The target was the bacterial 23S rRNA intervening sequence protein, or a domain of it.

Target sequence: MTETGNTIKSFKDLIVYKSLYSTMLVCLKEVVPNLPKEEKFDLADQIRRCCKAGPALIAEGFAKRYQKLYWRKYIDDTIGECNEMIHHLMICVDVYSGYVDSKKCLELIGQYDVICRQLTKLKQVWTNYHDLRS

Starting minibinder: MKKSEVEEIIEQVRAALRRYKKADGDKKAEDDAFFQLMDIFVNLADNDDISDKVLKRIAKIIKKFAKKGGDAKEVFKALEKVLQ

Predicted complex (target, then binder):
């Protein structure tokens, strides 16, 4: 039972986490398996590790959100993973359009870009809040 | 974005603000309510489906709330900036 609906009780309730998780699932199901075998231990492996890292960093940062600098660090690291994913997906579009759906990859790039902007604002607001209260 | 969805978001903002006021100086409870507001605002600021008119309406709600809260005024002014 939820008292008011959108109460944040777990990292899973965060909009940015849901976005990272759903975007990760698409990468793992529709991008990674379609890359050529030559990329199995290179681009495909990098995408697997990177897309999993983003949501994991948010989950860890949420647990530490009351420690002034820790949440900020985890947000920065997550932004880094999102930018790296954009880079990887651009390679998929530019080099591997014969293997992976370029339209899907462009959609994923757009989603990671939105997430980057959201994380940047989250960092700014959380930092400002803690500065004002210290 | 549908009118009913806009009103739902506005009610979520109002509910989170009421939660902050109810916390009444309990630092951890205030932080939790602020975190809830922050999650709402981050989503609003990058949502292409939300018009400037809706954002200005939400900003007015926050501004009115900030005028009522002494120490909370600066906190909610920081939130208002994210809507830019």
């Amino acid at each position: 039972m939820t008292e008011t609906g959108n109460t944040i009780k777990s990292f899973k309730d965060l909009i940015v986490y849901k976005s990272l998780y759903s975007t990760m699932l698409v990468c793992l199901k529709e991008v990674v398996p379609n890359l050529p075998k030559e990329e199995k231990f290179d681009l495909a492996d990098q995408i697997r590790r990177c897309c999993k890292a983003g949501p994991a960093l948010i989950a860890e940062g949420f647990a530490k959100r009351y420690q002034k600098l820790y949440w900020r660090k985890y947000i920065d690291d997550t932004i880094g993973e999102c930018n790296e994913m954009i880079h990887h997906l651009m390679i998929c579009v530019d080099v591997y359009s014969g293997y992976v759906d370029s339209k899907k990859c462009l959609e994923l790039i757009g989603q990671y870009d939105v997430i980057c902007r959201q994380l940047t604002k989250l960092k700014q607001v959380w930092t400002n809040y803690h500065d004002l209260r210290s | 974005m549908k009118k009913s969805e806009v009103e739902e978001i506005i009610e979520q903002v109002r509910a989170a603000l009421r939660r902050y006021k109810k916390a009444d100086g309990d630092k951890k409870a205030e932080d939790d309510a602020f975190f809830q507001l922050m999650d709402i605002f981050v989503n609003l600021a990058d949502n292409d489906d939300i018009s400037d008119k809706v954002l200005k309406r939400i900003a007015k709600i926050i501004k009115k709330f900030a005028k009522k809260g002494g120490d909370a005024k600066e906190v909610f002014k920081a939130l208002e900036k994210v809507l830019q």

All structures and binding effects described here were computed, and none was measured.

The first candidate, K28A+F34R+D39N, ranked far worse than the starting design and could not be placed reliably on the target. In the binder's second helix, Lys28 had rested on target Tyr66, Phe34 on target Val125, Trp126 and Tyr129, and Asp39 had hydrogen-bonded to the backbone of target Ile15. Forcing arginine into a hydrophobic patch was plausibly costly, but no mutation was tested separately.

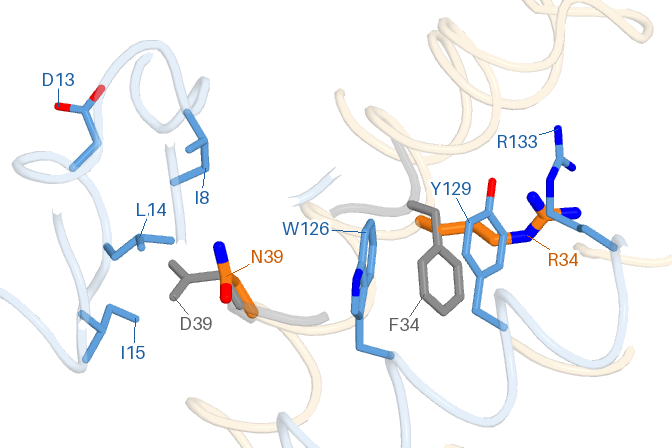
D39N and F34R overlaid on the earlier pose near target Ile15, Trp126 and Tyr129, with old side chains gray, new ones orange and target residues blue. Each close-up shows one of several predicted models, with close polar atoms joined by dashes; the text goes by what most predictions agree on, which may be fewer bonds.

K27P was predicted to weaken binding, and its pose was uncertain. Binder Lys27 had only grazed target Arg133, so proline's tendency to distort a helix seemed a likelier cause than the lost contact.

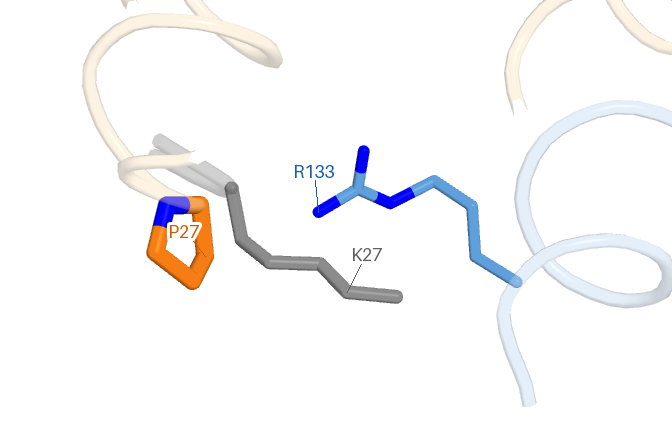
K27P beside target Arg133.

D39N+V42D+D46F scored below the starting design, again without a dependable pose. Besides altering Asp39, it put a charge where binder Val42 had met target Gln118 and Leu122, and removed loop residue Asp46's salt bridges to target Arg117 and Lys121. Any of these could have contributed.

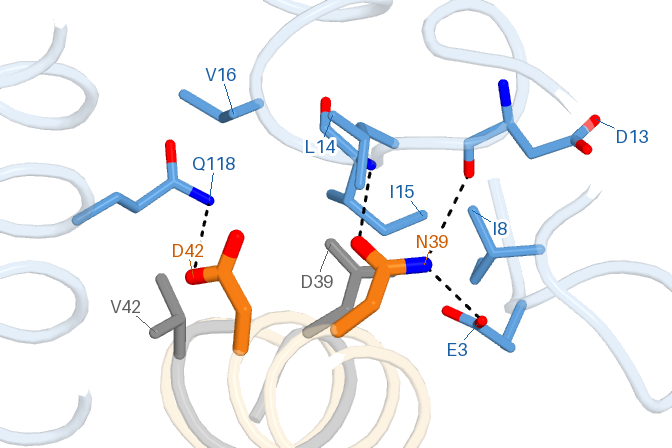
D39N and V42D near target Leu14, Ile15 and Gln118.

With Y20F+E74L, predicted affinity rose, and this became the working design. In the first helix, Phe20 gave up tyrosine's hydrogen bond to target Arg133 and brushed target Tyr129. In the fourth, Leu74 kept glutamate's contact with target Leu132 and also reached Arg133, which gained a salt bridge from binder Asp71. Leucine probably suited its nonpolar neighbor better, though the two mutations shared the result.

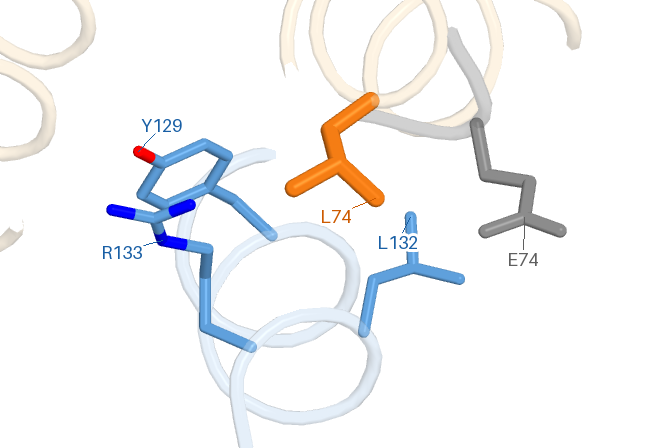
E74L with target Tyr129, Leu132 and Arg133.

F35N ranked far worse than the working design and left the binder's position unresolved. Its Phe35 had nestled among target Leu14, Phe62, Arg65, Trp71 and Trp126. A small polar amide presumably could not fill this largely aromatic pocket.

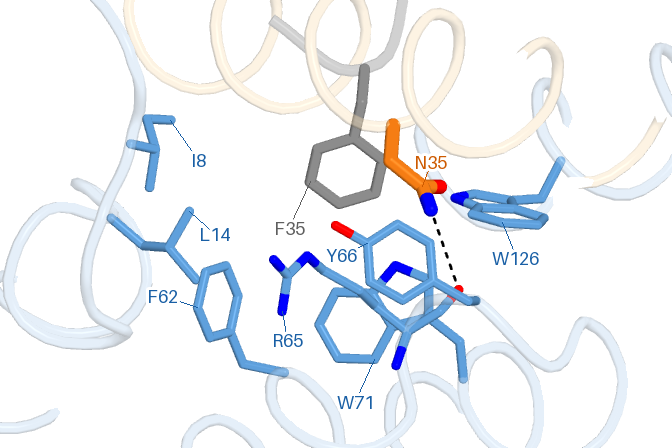
F35N among target Leu14, Phe62, Arg65, Trp71 and Trp126.

D31A was predicted to be very harmful, with no trustworthy pose. Binder Asp31 had lain against target Tyr66, hydrogen-bonded to target Tyr129 and paired with target Arg133. Losing those interactions may have mattered in this setting, although a poor fit for alanine itself could not be excluded.

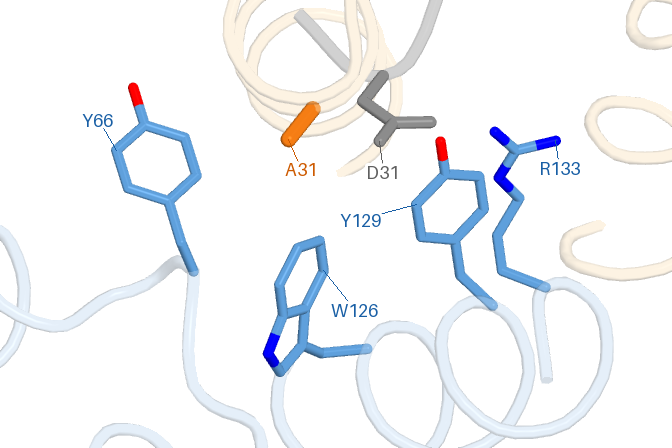
D31A near target Tyr66, Tyr129 and Arg133.

N43G scored above the working design and was carried forward. Binder Asn43 had leaned on target Ile15, whereas glycine only skimmed the target's Ile15 and Gln118. The contacts did not explain the gain, though removing a polar group beside a hydrophobic residue may have helped.

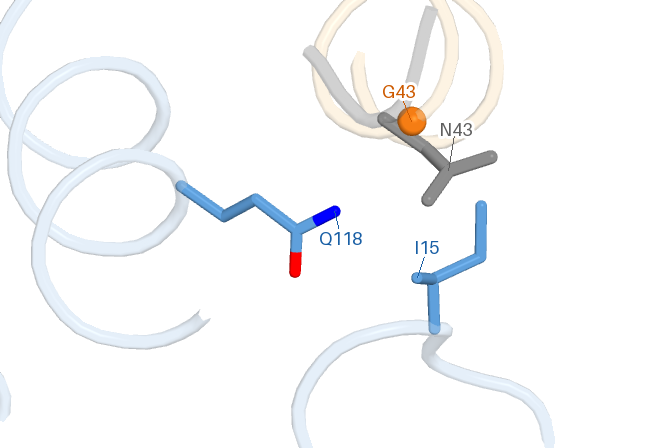
N43G beside target Ile15 and Gln118.

I10L+D39E was predicted to be harmless but offered no gain, and was not kept. Binder position 10, in the first helix, had no steady target contact with either residue. Glu39 preserved aspartate's packing against target Ile8, Leu14 and Ile15 and its hydrogen bond to the Ile15 backbone, suggesting room for a longer acid.

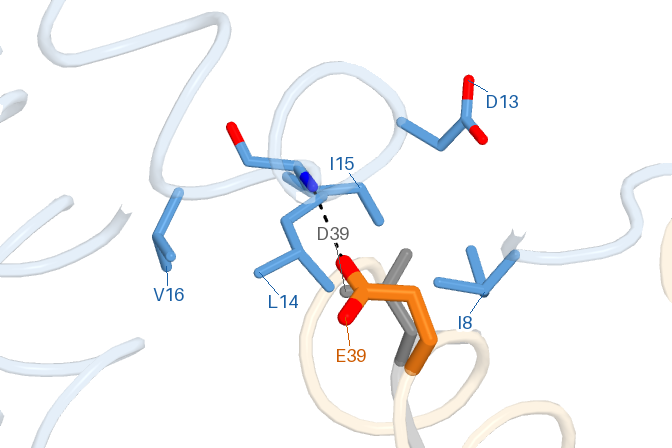
D39E with target Ile8, Leu14 and Ile15.

Predicted affinity held level with D46A, which was set aside. By then, binder Asp46 made only glancing contact with target Val114, Arg117 and Gln118, and alanine settled against Gln118. The acid was apparently dispensable here.

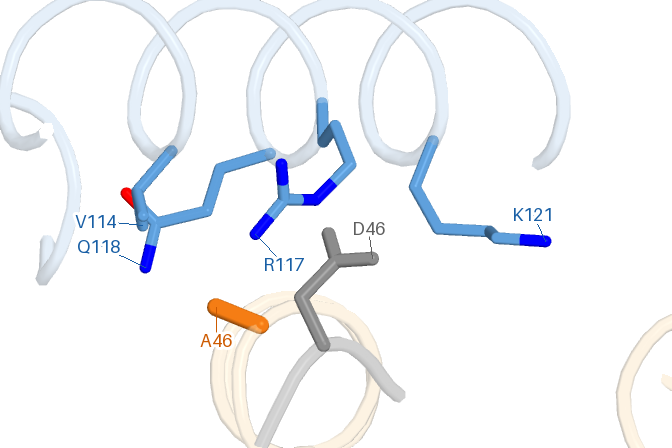
D46A near target Val114, Arg117, Gln118 and Lys121.

A45I ranked about the same as the working design, which stayed unchanged. Alanine and isoleucine at this binder loop position both rested on target Lys121, so the added bulk found no new partner.

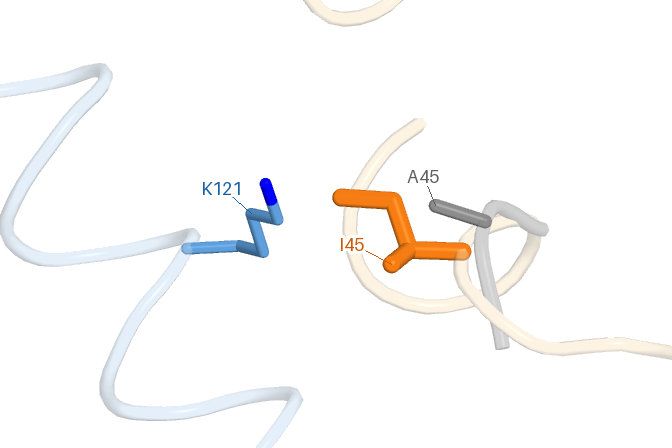
A45I against target Lys121.

Predicted affinity fell sharply with M38H+D39E. In the binder's second helix, Met38 had fitted against target Leu122, Val125 and Trp126. Histidine gained a hydrogen bond to the Leu122 backbone but lost Trp126, while Glu39 kept its backbone bond to target Ile15 without packing on it. Since D39E had been tolerated earlier, suspicion fell on exchanging flexible, nonpolar methionine for a polar ring.

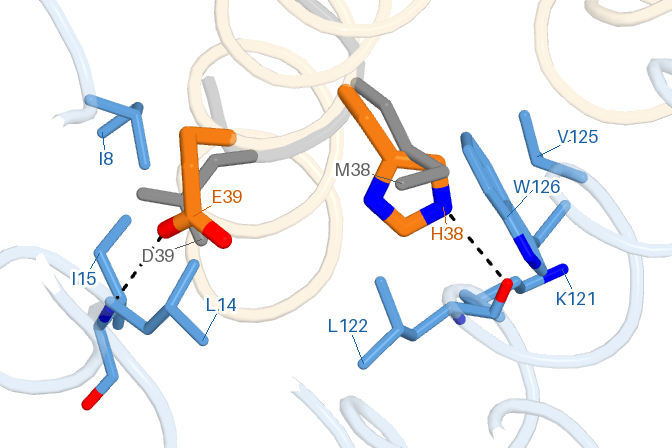
D39E and M38H near target Ile15, Leu122, Val125 and Trp126.

L79M made little predicted difference and was dropped. Leu79, in the binder's fourth helix, had pressed on target Val125, which methionine hardly reached. Close packing there seemed to matter little.

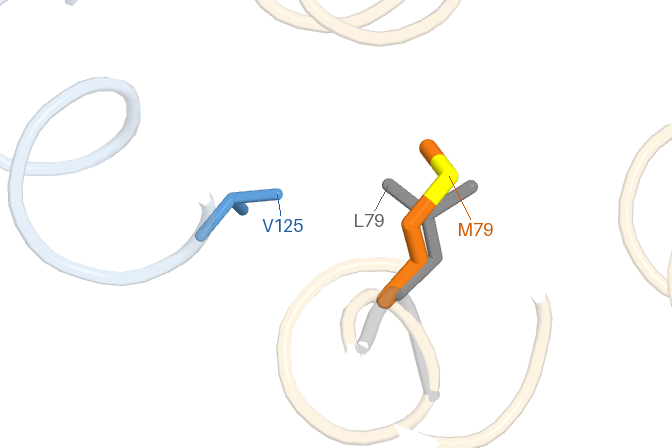
L79M beside target Val125.

L74A was predicted to be harmful. Binder Leu74 had covered target Leu132 and Arg133, but alanine only grazed them and target Tyr129. This single mutation supported the idea that a sizable nonpolar side chain was useful here.

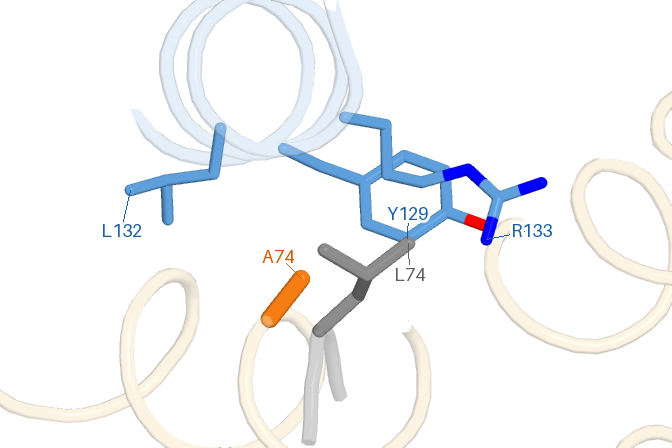
L74A with target Tyr129, Leu132 and Arg133.

E30Q+D31G+A45I was predicted to strengthen binding and became the working design. Binder Gln30 replaced glutamate's salt bridge to target Arg133 with a hydrogen bond. Gly31 gave up aspartate's polar interactions and lightly touched target Tyr66, Trp126 and Tyr129, while Ile45 met target Gln118 as well as Lys121. Backbone hydrogen bonds appeared between binder Asp32 and target Tyr66, and between binder Val42 and target Gln118.

Given the D31A result, this showed that Asp31 was not required in every context. Glycine may have allowed a closer approach to the aromatic residues than alanine could. A45I alone had been neutral, but the gain could not be assigned to any one mutation.

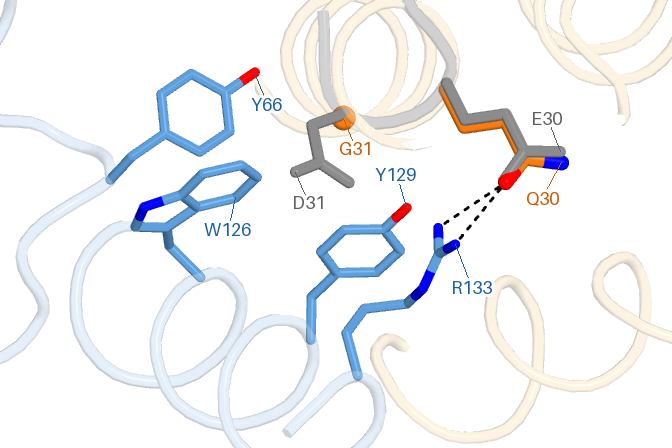
D31G and E30Q near target Tyr66, Trp126, Tyr129 and Arg133.

Q12T+F35E scored far below the working design, and the pose shifted. Binder Thr12 lost glutamine's contact with target Asn6. Glu35 left the pocket that phenylalanine had filled and met target Tyr66 instead. Together with F35N, this suggested that the pocket disfavored polar side chains, although Q12T may have added to the loss.

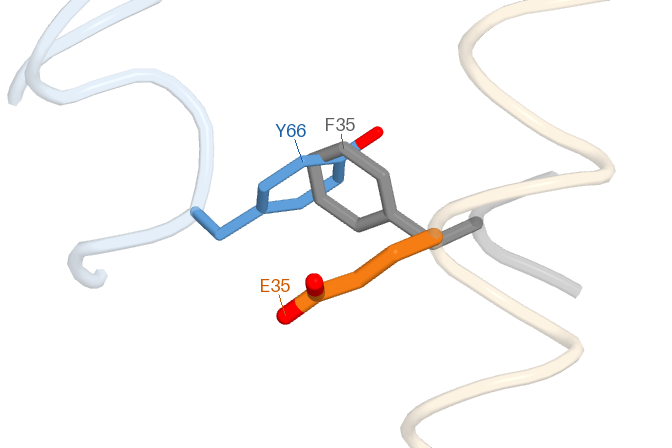
F35E near target Tyr66, with the old binder superposed on the new pose.

K27Q+G31M+Q36H ranked worse than the working design. In the binder's second helix, Gln27 loosened lysine's contact with target Arg133, and His36 kept glutamine's hydrogen bond to the backbone of target Asn6 but lost target Ile8. Met31 packed against target Tyr66, Trp126 and His130, yet binder Asp32 lost its backbone hydrogen bond to Tyr66. Bulk at position 31 may have pushed the surfaces apart, though the other mutations clouded that reading.

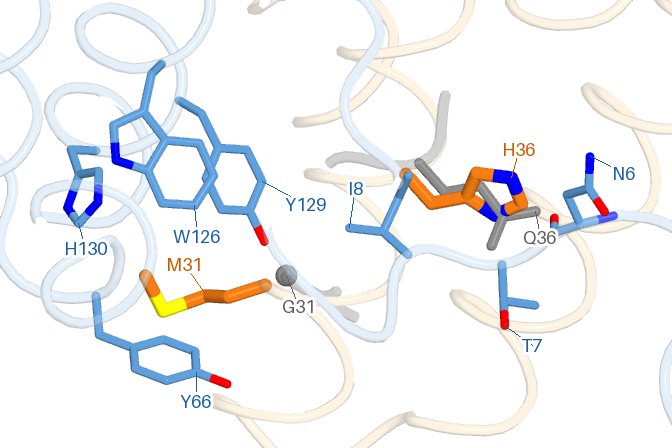
Q36H and G31M near target Asn6, Ile8, Tyr66, Trp126 and His130.

The best design overall combined Y20F+E74L, N43G and E30Q+D31G+A45I. It ranked far better than the start, and its interface was predicted with confidence.

Final sequence: MKKSEVEEIIEQVRAALRRFKKADGDKKAQGDAFFQLMDIFVGLIDNDDISDKVLKRIAKIIKKFAKKGGDAKLVFKALEKVLQ

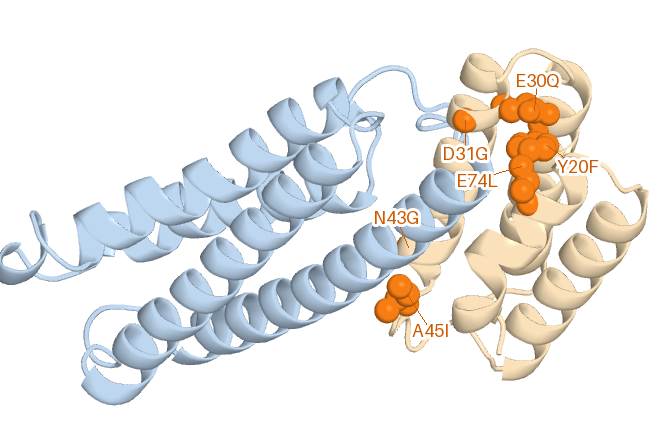
The final complex, with the target pale blue, the binder pale orange and side chains that differ from the start as orange spheres.

The predictions favored a binder whose second helix presented a hydrophobic face to this target. The clearest preference was for Phe35 in the pocket formed by target Leu14, Phe62, Arg65, Trp71 and Trp126. Binder Phe34, Met38 and Val42 extended that face across target Leu122, Val125, Trp126 and Tyr129, though they were tested only in combinations. From the fourth helix, a substantial nonpolar residue such as Leu74 was favored against target Leu132 and Arg133.

Around this core, the predictions accepted either acid at binder position 39, bonded to the backbone of target Ile15. They favored glycine at 43, and glycine at 31 when accompanied by Gln30 and Ile45. Binder positions 45, 46 and 79 tolerated the single substitutions tried. The changes to avoid were polar or charged residues on the hydrophobic face, proline at 27, alanine at 74 or in place of Asp31, and possibly a bulky side chain at 31.